# Fitting a nanobody to the arginine-rich helix of a GreA/GreB-type protein

The target is a transcription elongation factor GreA/GreB N-terminal domain-containing protein from Phycisphaerae, possibly shown here as only one domain of the full protein. Proteins of this family help stalled bacterial RNA polymerase resume transcription. The binder is a nanobody, a single antibody domain that makes contact mainly through three loops: CDR1, CDR2 and CDR3. Residues are numbered sequentially along each chain.

Target sequence: MQSVTVILEHRDHTDLIKLLETRIRSERARAAAYKRLDDHSNAYFSKMEHERLVELKEAMVSGLQHLDDGNA

Starting nanobody: QVQLQESGGGLVQAGGSLRLSCAASGTILSEYVVGWYRQAPGKERELVAGIFPDGFTLYADSVKGRFTISRDNAKNTVYLQMNSLKPEDTAVYYCAVERPSAYSDGVEYEYWGQGTQVTVSS

Every structure and outcome below is computed, not measured; no experiment has yet checked any of these effects.

## The site and the starting contacts

The site is helical, and most of it lies between E21 and L37 of the target. Two features matter for a binder. One is positive charge, from R23, R25, R28, R30 and R36. The other is a set of less polar footholds: A29, A32, A33, Y34 and L37.

The starting nanobody addresses both. In CDR2, F52 packs against A29 and R30, F56 against R30 and Y34, and L58 against A33 and Y34, while D54 forms a salt bridge with R30. In CDR3, E98 pairs with R36 and P100 rests on A29. L47, from the framework, covers R36 and L37. This design is the first running best, and each mutant is compared with the running best of its moment.

## CDR2 across the alanines and Y34

The first mutant changes three CDR2 residues. With D54N/F56R/L58F, this binder is predicted to grip the target worse, so the starting design remains the running best. D54 holds R30 through charge, F56 packs on R30 and Y34, and L58 sits on A33 and Y34. The model gives no reliable placement for the replacements. A likely reason is charge: D54N removes a negative group and F56R adds a positive one beside target arginines. The three mutations are not separated, so none can be blamed alone.

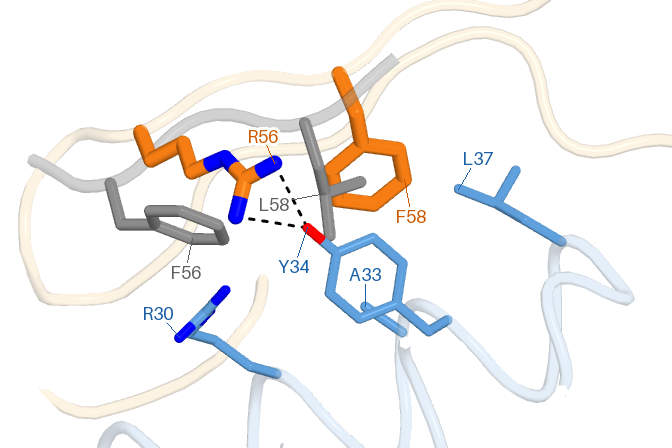
Close-up of F56R and L58F near target residues R30, A33, Y34 and L37, with the old side chains in gray, the new ones in orange and the target's residues in blue. These views use one predicted model apiece and draw its polar contacts as dashes; the text counts only contacts that most of the models share.

The next mutant pairs a CDR2 mutation with one in CDR3. For the L58Y/E98Q variant, binding to the target probably deteriorates, and the running best stands. L58 fills a nonpolar spot at A33 and Y34, and E98 makes a salt bridge with R36. Glutamine is close to glutamate in size but carries no charge, so the loss of that ionic pair may contribute. Y58 is also larger than leucine, and the new contacts are not modelled dependably, so the two effects stay tangled.

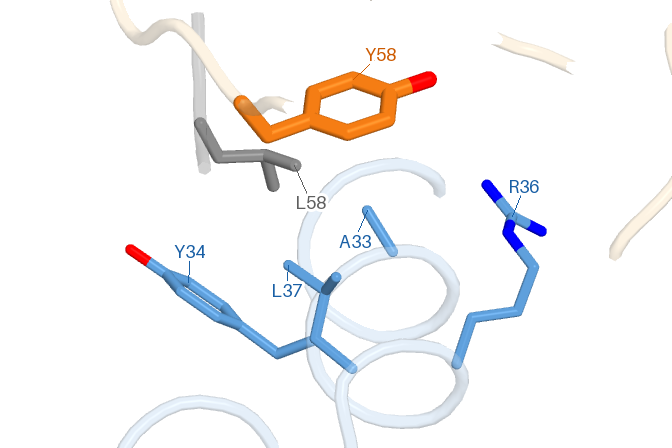
Close-up of L58Y near target residues A33, Y34, R36 and L37.

A single mutation now tests the same CDR2 position. Carrying L58G, the binder is expected to bind worse than the running best, which is kept. Glycine has no side chain to replace the one leucine lays on A33 and Y34. The mutant's own pose is uncertain, but the simplest inference is that this spot needs some nonpolar bulk.

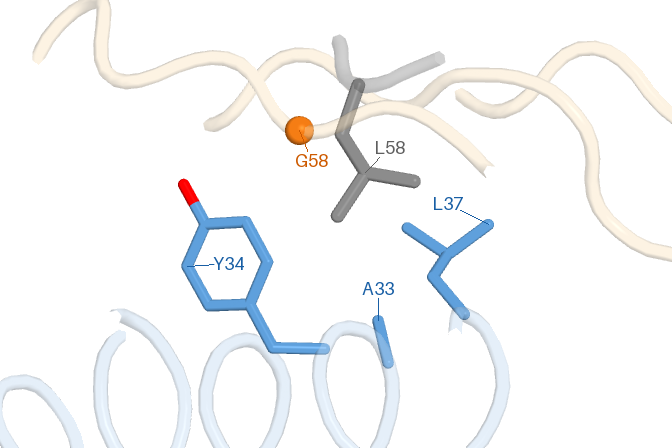
Close-up of L58G near target residues A33, Y34 and L37.

Another single mutation moves to F52, the aromatic residue on A29 and R30. With F52P, this binder is predicted to grip the target worse, and the running best does not change. Proline is smaller than phenylalanine and has no aromatic ring, so it probably covers less of the alanine and arginine surface. Where P52 would settle is not clear from the model.

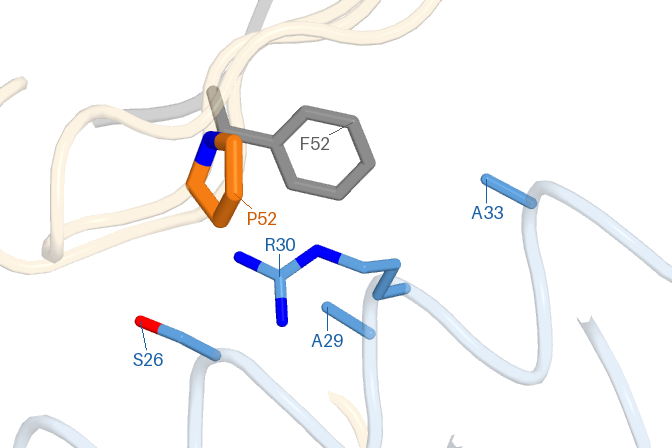
Close-up of F52P near target residues S26, A29, R30 and A33.

## Where CDR3 and CDR2 share the helix

In CDR3, S101 only grazes R28 of the target, and S101E puts a negative charge there. For the S101E variant, binding to the target probably persists unchanged, and the running best is retained. An acid near an arginine looks attractive on paper, but the model offers no dependable position for E101. Whether it ever reaches R28 is therefore unknown, and the contacts do not explain the result.

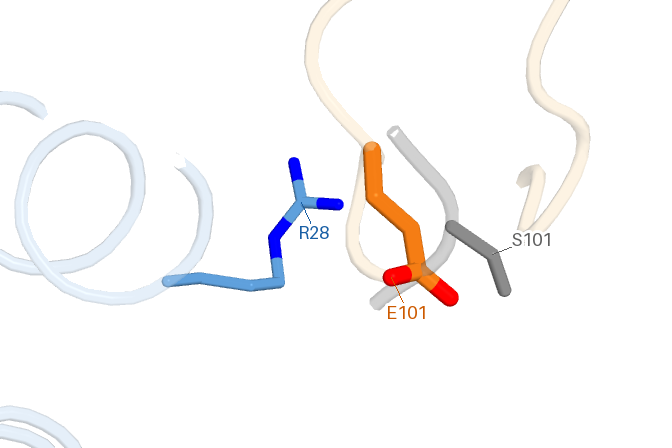
Close-up of S101E near target residue R28, with the variant laid onto the earlier design's pose.

The following mutant spans both loops. Carrying L58Y/Y59R/P100E, the binder is expected to bind worse than the running best, so nothing is carried forward. L58 packs on A33 and Y34, Y59 lightly touches L37, and P100 sits on A29. The new residues cannot be placed with confidence. One plausible cost is that a charged glutamate suits the nonpolar surface of A29 less well than proline does, but three mutations arrive together and the share of each is unknown.

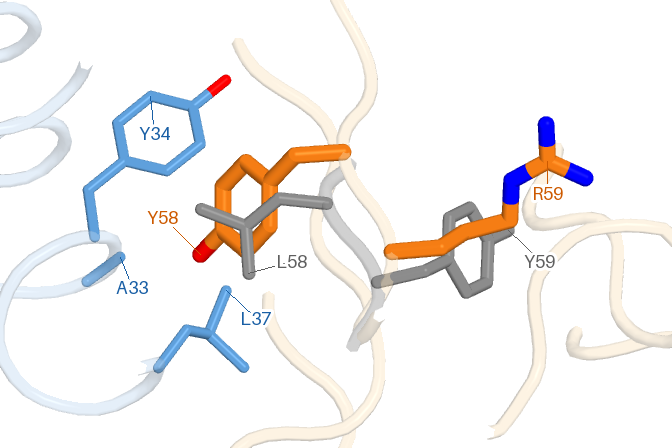
Close-up of L58Y and Y59R near target residues A33, Y34 and L37.

The same three positions change again, to different residues. With L58W/Y59L/P100D, this binder is predicted to grip the target worse, and the running best remains in place. Tryptophan is much bulkier than the leucine it replaces on A33 and Y34, and aspartate again puts a charge where proline met A29. Either could hurt. Y59L exchanges one light neighbor of L37 for a nonpolar one, with no visible compensation in a pose that is itself unsure.

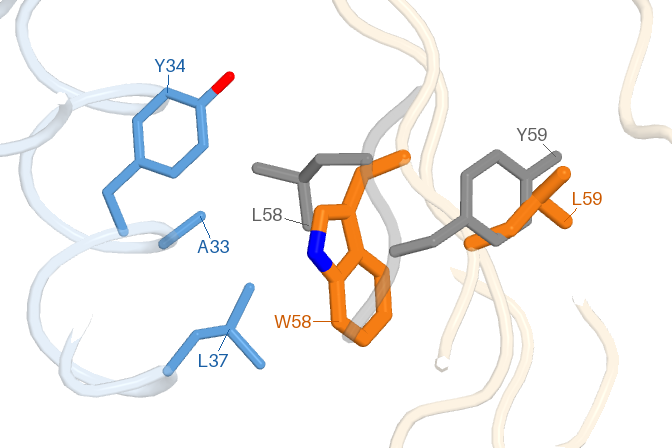
Close-up of L58W and Y59L near target residues A33, Y34 and L37.

Two CDR2 residues change next. For the F56D/L58I variant, binding to the target probably persists unchanged, so the running best is kept. Isoleucine matches leucine in size and nonpolar character, which may preserve the spot at A33 and Y34. Aspartate gives up the ring that F56 places on R30 and Y34 but brings a negative charge toward an arginine. The new contacts are unresolved, so this balance is only a suggestion.

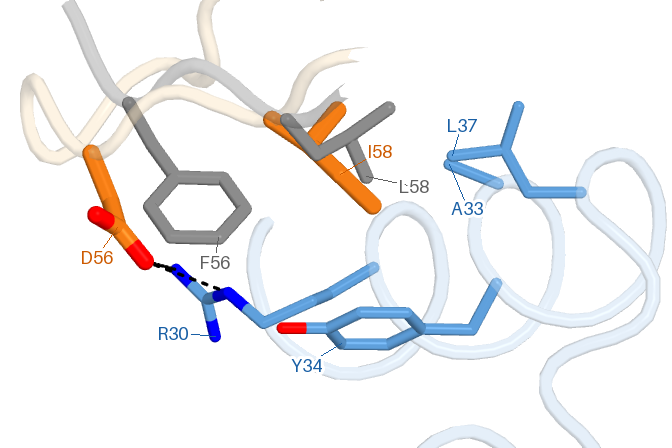
Close-up of F56D and L58I near target residues R30, A33, Y34 and L37.

## CDR1 and CDR3 between A29 and R25

This mutant joins a CDR1 mutation to one in CDR3. Carrying V33T/P100Y, the binder is expected to bind better than the running best, and it becomes the new one. V33 merely grazes A29, whereas T33 packs on it. P100 touches only A29, whereas Y100 spreads over R28, A29 and A32 and hydrogen-bonds to R36. Nearby, P53 and D54 gain contact with S26, while F56 lets go of Y34. Tyrosine's large, partly polar ring plausibly suits a surface that mixes alanines with arginines, though the two mutations are never tested apart.

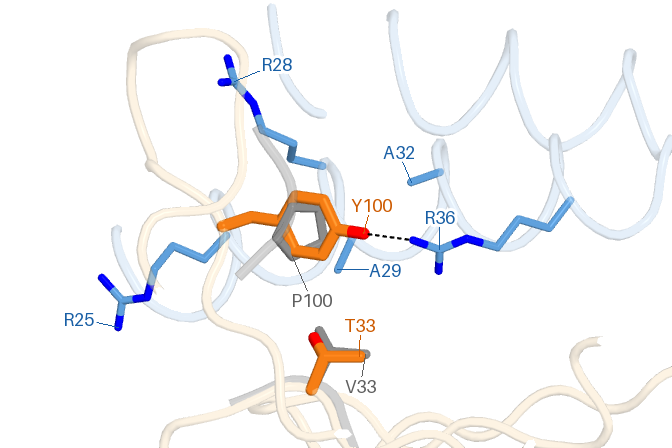
Close-up of V33T and P100Y near target residues R25, R28, A29, A32 and R36, with the old binder laid onto the new pose.

One position earlier in CDR3, the binder's R99 lies close to the target's R25. With R99Y, this binder is predicted to grip the target better, and the mutation is carried forward. Two positive charges sat near each other before; now Y99 packs on R25. The likely gain is twofold: a repulsion disappears, and an aromatic ring finds an arginine to rest against. As the only mutation here, R99Y can take the credit.

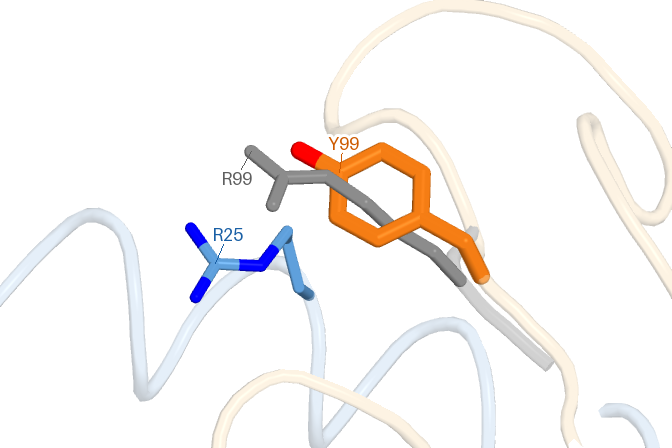
Close-up of R99Y near target residue R25.

## Aromatic side chains across the site

Three mutations now touch CDR2 and CDR3. For the F52W/S101G/Y103S variant, binding to the target probably deteriorates, and the running best stays as it was. W52 still covers A29, R30 and A33, and it adds S26, including a hydrogen bond to that residue's backbone. However, P53 and D54 lose their own contacts with S26. Y103 had packed on V54 and hydrogen-bonded to K57, while S103 hardly reaches K57. The larger ring may crowd its neighbors, but the loss at position 103 comes with it, so the cause is shared or unknown.

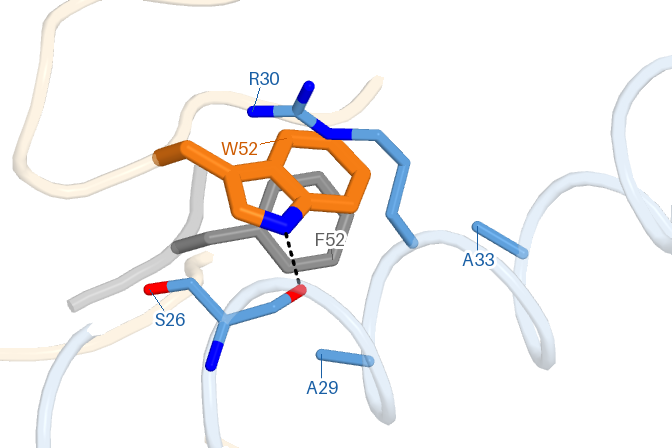
Close-up of F52W near target residues S26, A29, R30 and A33.

The CDR1 residue on A29 is tested again, alone. Carrying T33Y, the binder is expected to bind far worse than the running best, which is retained. Y33 keeps A29 and adds A33, and the binder's Y37 now packs on R36. In exchange, F52 loses A33 and D54 loses its backbone hydrogen bond to S26. Tyrosine is much larger than threonine, so it probably takes space that CDR2 was using.

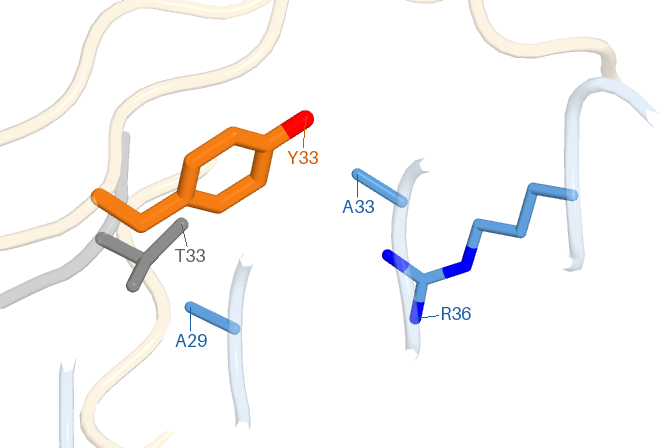
Close-up of T33Y near target residues A29, A33 and R36.

Another triple mutant trims two aromatics and enlarges one small residue. With F56G/A102V/Y103T, this binder is predicted to grip the target better, and it becomes the running best. G56 barely meets R30, and T103 gives up V54 and K57. A102 had packed on I24 with a backbone hydrogen bond to H50; V102 instead packs on E21, I24 and R25. F52 also reaches S26, though D54 loses a hydrogen bond there and comes near the like-charged E27. Valine's extra nonpolar bulk may help, but no variant isolates it.

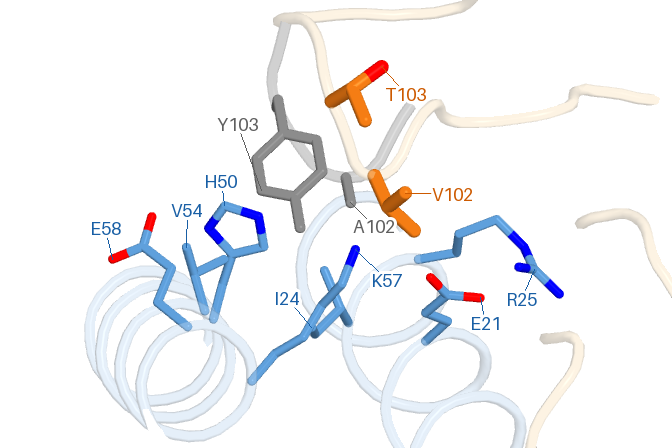
Close-up of A102V and Y103T near target residues E21, I24, R25, H50, V54, K57 and E58.

## E31 and L58 at the margins

In CDR1, E31 makes only slight contact with the target's R25. For the E31D variant, binding to the target probably persists unchanged, so the running best holds. Aspartate keeps the negative charge on a shorter side chain, and D31 touches R25 just as lightly. With so little contact before or after, little change is a reasonable result.

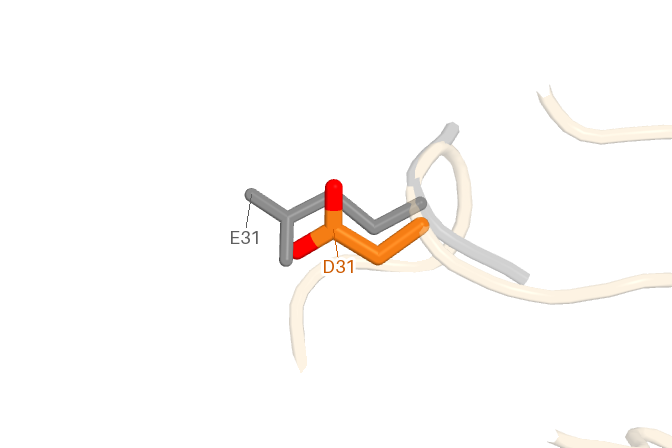
Close-up of E31D, with no target residue close enough to be drawn.

L58 changes by itself once more, this time to valine. Carrying L58V, the binder is expected to bind like the running best, which is kept. L58 packs on A33 and Y34; V58 keeps Y34 and exchanges A33 for L37. Valine is slightly smaller but still nonpolar, which probably explains why the swap costs so little.

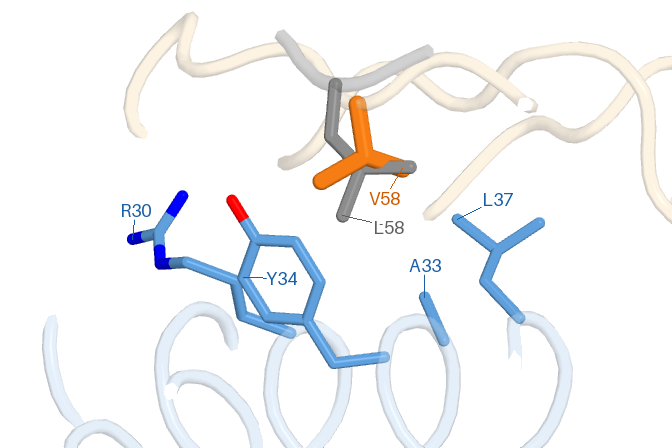
Close-up of L58V near target residues R30, A33, Y34 and L37.

The two preceding mutations are then combined. With E31D/L58V, this binder is predicted to grip the target about the same, and the running best does not move. D31 still only brushes R25, and V58 again packs on Y34 and L37. Each mutation keeps the character of the residue it replaces, and together they show no sign of helping or harming one another.

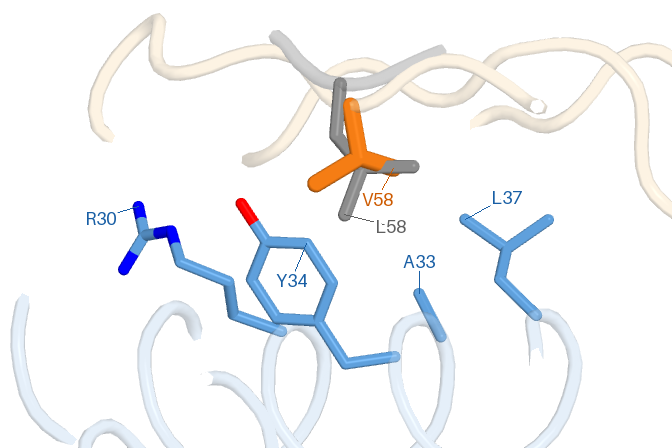
Close-up of L58V, from the mutant that also carries E31D, near target residues R30, A33, Y34 and L37.

## The CDR2 corner at S26

P53 packs on the target's S26, and P53T puts a polar side chain there. For the P53T variant, binding to the target probably deteriorates, and by a large margin, so the running best stays. T53 gains a hydrogen bond to S26, but the proline packing goes, and F52 loses its contact with S26 too. Proline is also more rigid than threonine, so the loop may hold its shape less well. That is an inference; the contacts alone seem too modest for so large an effect.

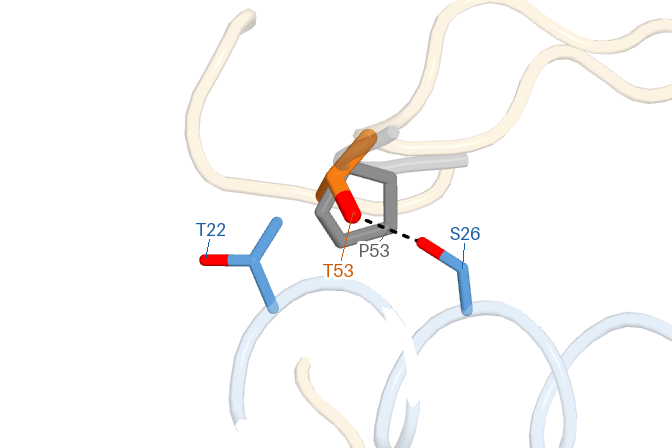
Close-up of P53T near target residues T22 and S26.

The last mutant changes two CDR2 positions. Carrying F52A/L58P, the binder is expected to bind far worse than the running best, which is not replaced. F52 covers S26, A29, R30 and A33, while A52 keeps only S26. P58 still packs on A33 and Y34, as L58 does. The visible loss is therefore at position 52, where a large aromatic becomes a small methyl group, although proline at 58 could also disturb the loop.

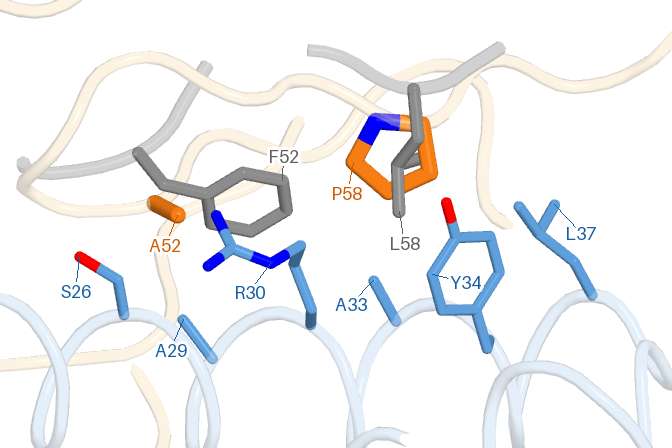
Close-up of F52A and L58P near target residues S26, A29, R30, A33, Y34 and L37.

The overall best is thus the mutant that introduced F56G/A102V/Y103T on top of V33T, P100Y and R99Y. It is predicted to bind far better than the starting nanobody.

Final design: QVQLQESGGGLVQAGGSLRLSCAASGTILSEYTVGWYRQAPGKERELVAGIFPDGGTLYADSVKGRFTISRDNAKNTVYLQMNSLKPEDTAVYYCAVEYYSVTSDGVEYEYWGQGTQVTVSS

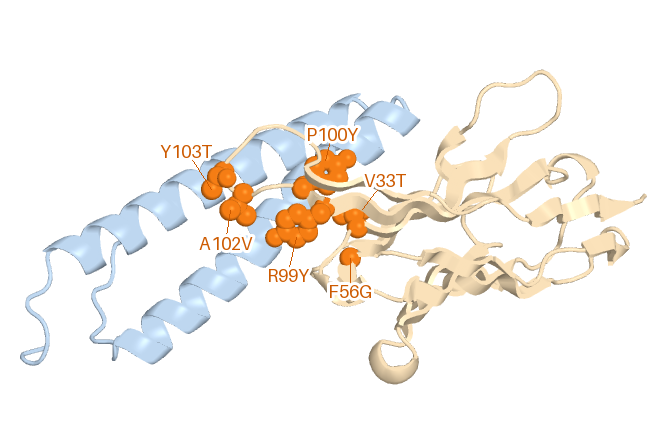
The whole final complex, with the target in pale blue, the binder in pale orange and the side chains that differ from the start shown as orange spheres.

## What this target wants from a binder

The predictions favor a CDR2 built around F52. Its aromatic ring spans S26, A29, R30 and A33, and proline, tryptophan and alanine all appear in weaker mutants, with proline tested alone. Beside it, P53 is best left as proline. Position 58 favors a mid-sized nonpolar residue: leucine and valine look equivalent, isoleucine appears tolerable, and glycine is too small. Tyrosine, phenylalanine and tryptophan occur there only in weaker combinations, so their own effect is less certain.

In CDR3, the clearest lesson is Y99, which replaces an arginine facing R25 with an aromatic ring. Y100 looks well suited to R28, A29, A32 and R36, and V102 to E21, I24 and R25, though both arrived with other mutations. Acids at position 100 appear only in weaker mutants.

In CDR1, position 33 favors something small such as threonine over tyrosine. Negative charge seems valuable where it meets arginines: D54 pairs with R23 and R30, and E98 with R36. Their neutral replacements were tested only in company, so that advice is tentative. An acid near an arginine is no guarantee either, as S101E shows.

Contacts at F56 and Y103 seem dispensable, since the best design does without both. What to avoid is added positive charge facing the arginines, oversized side chains that push CDR2 aside, and the loss of F52 or P53.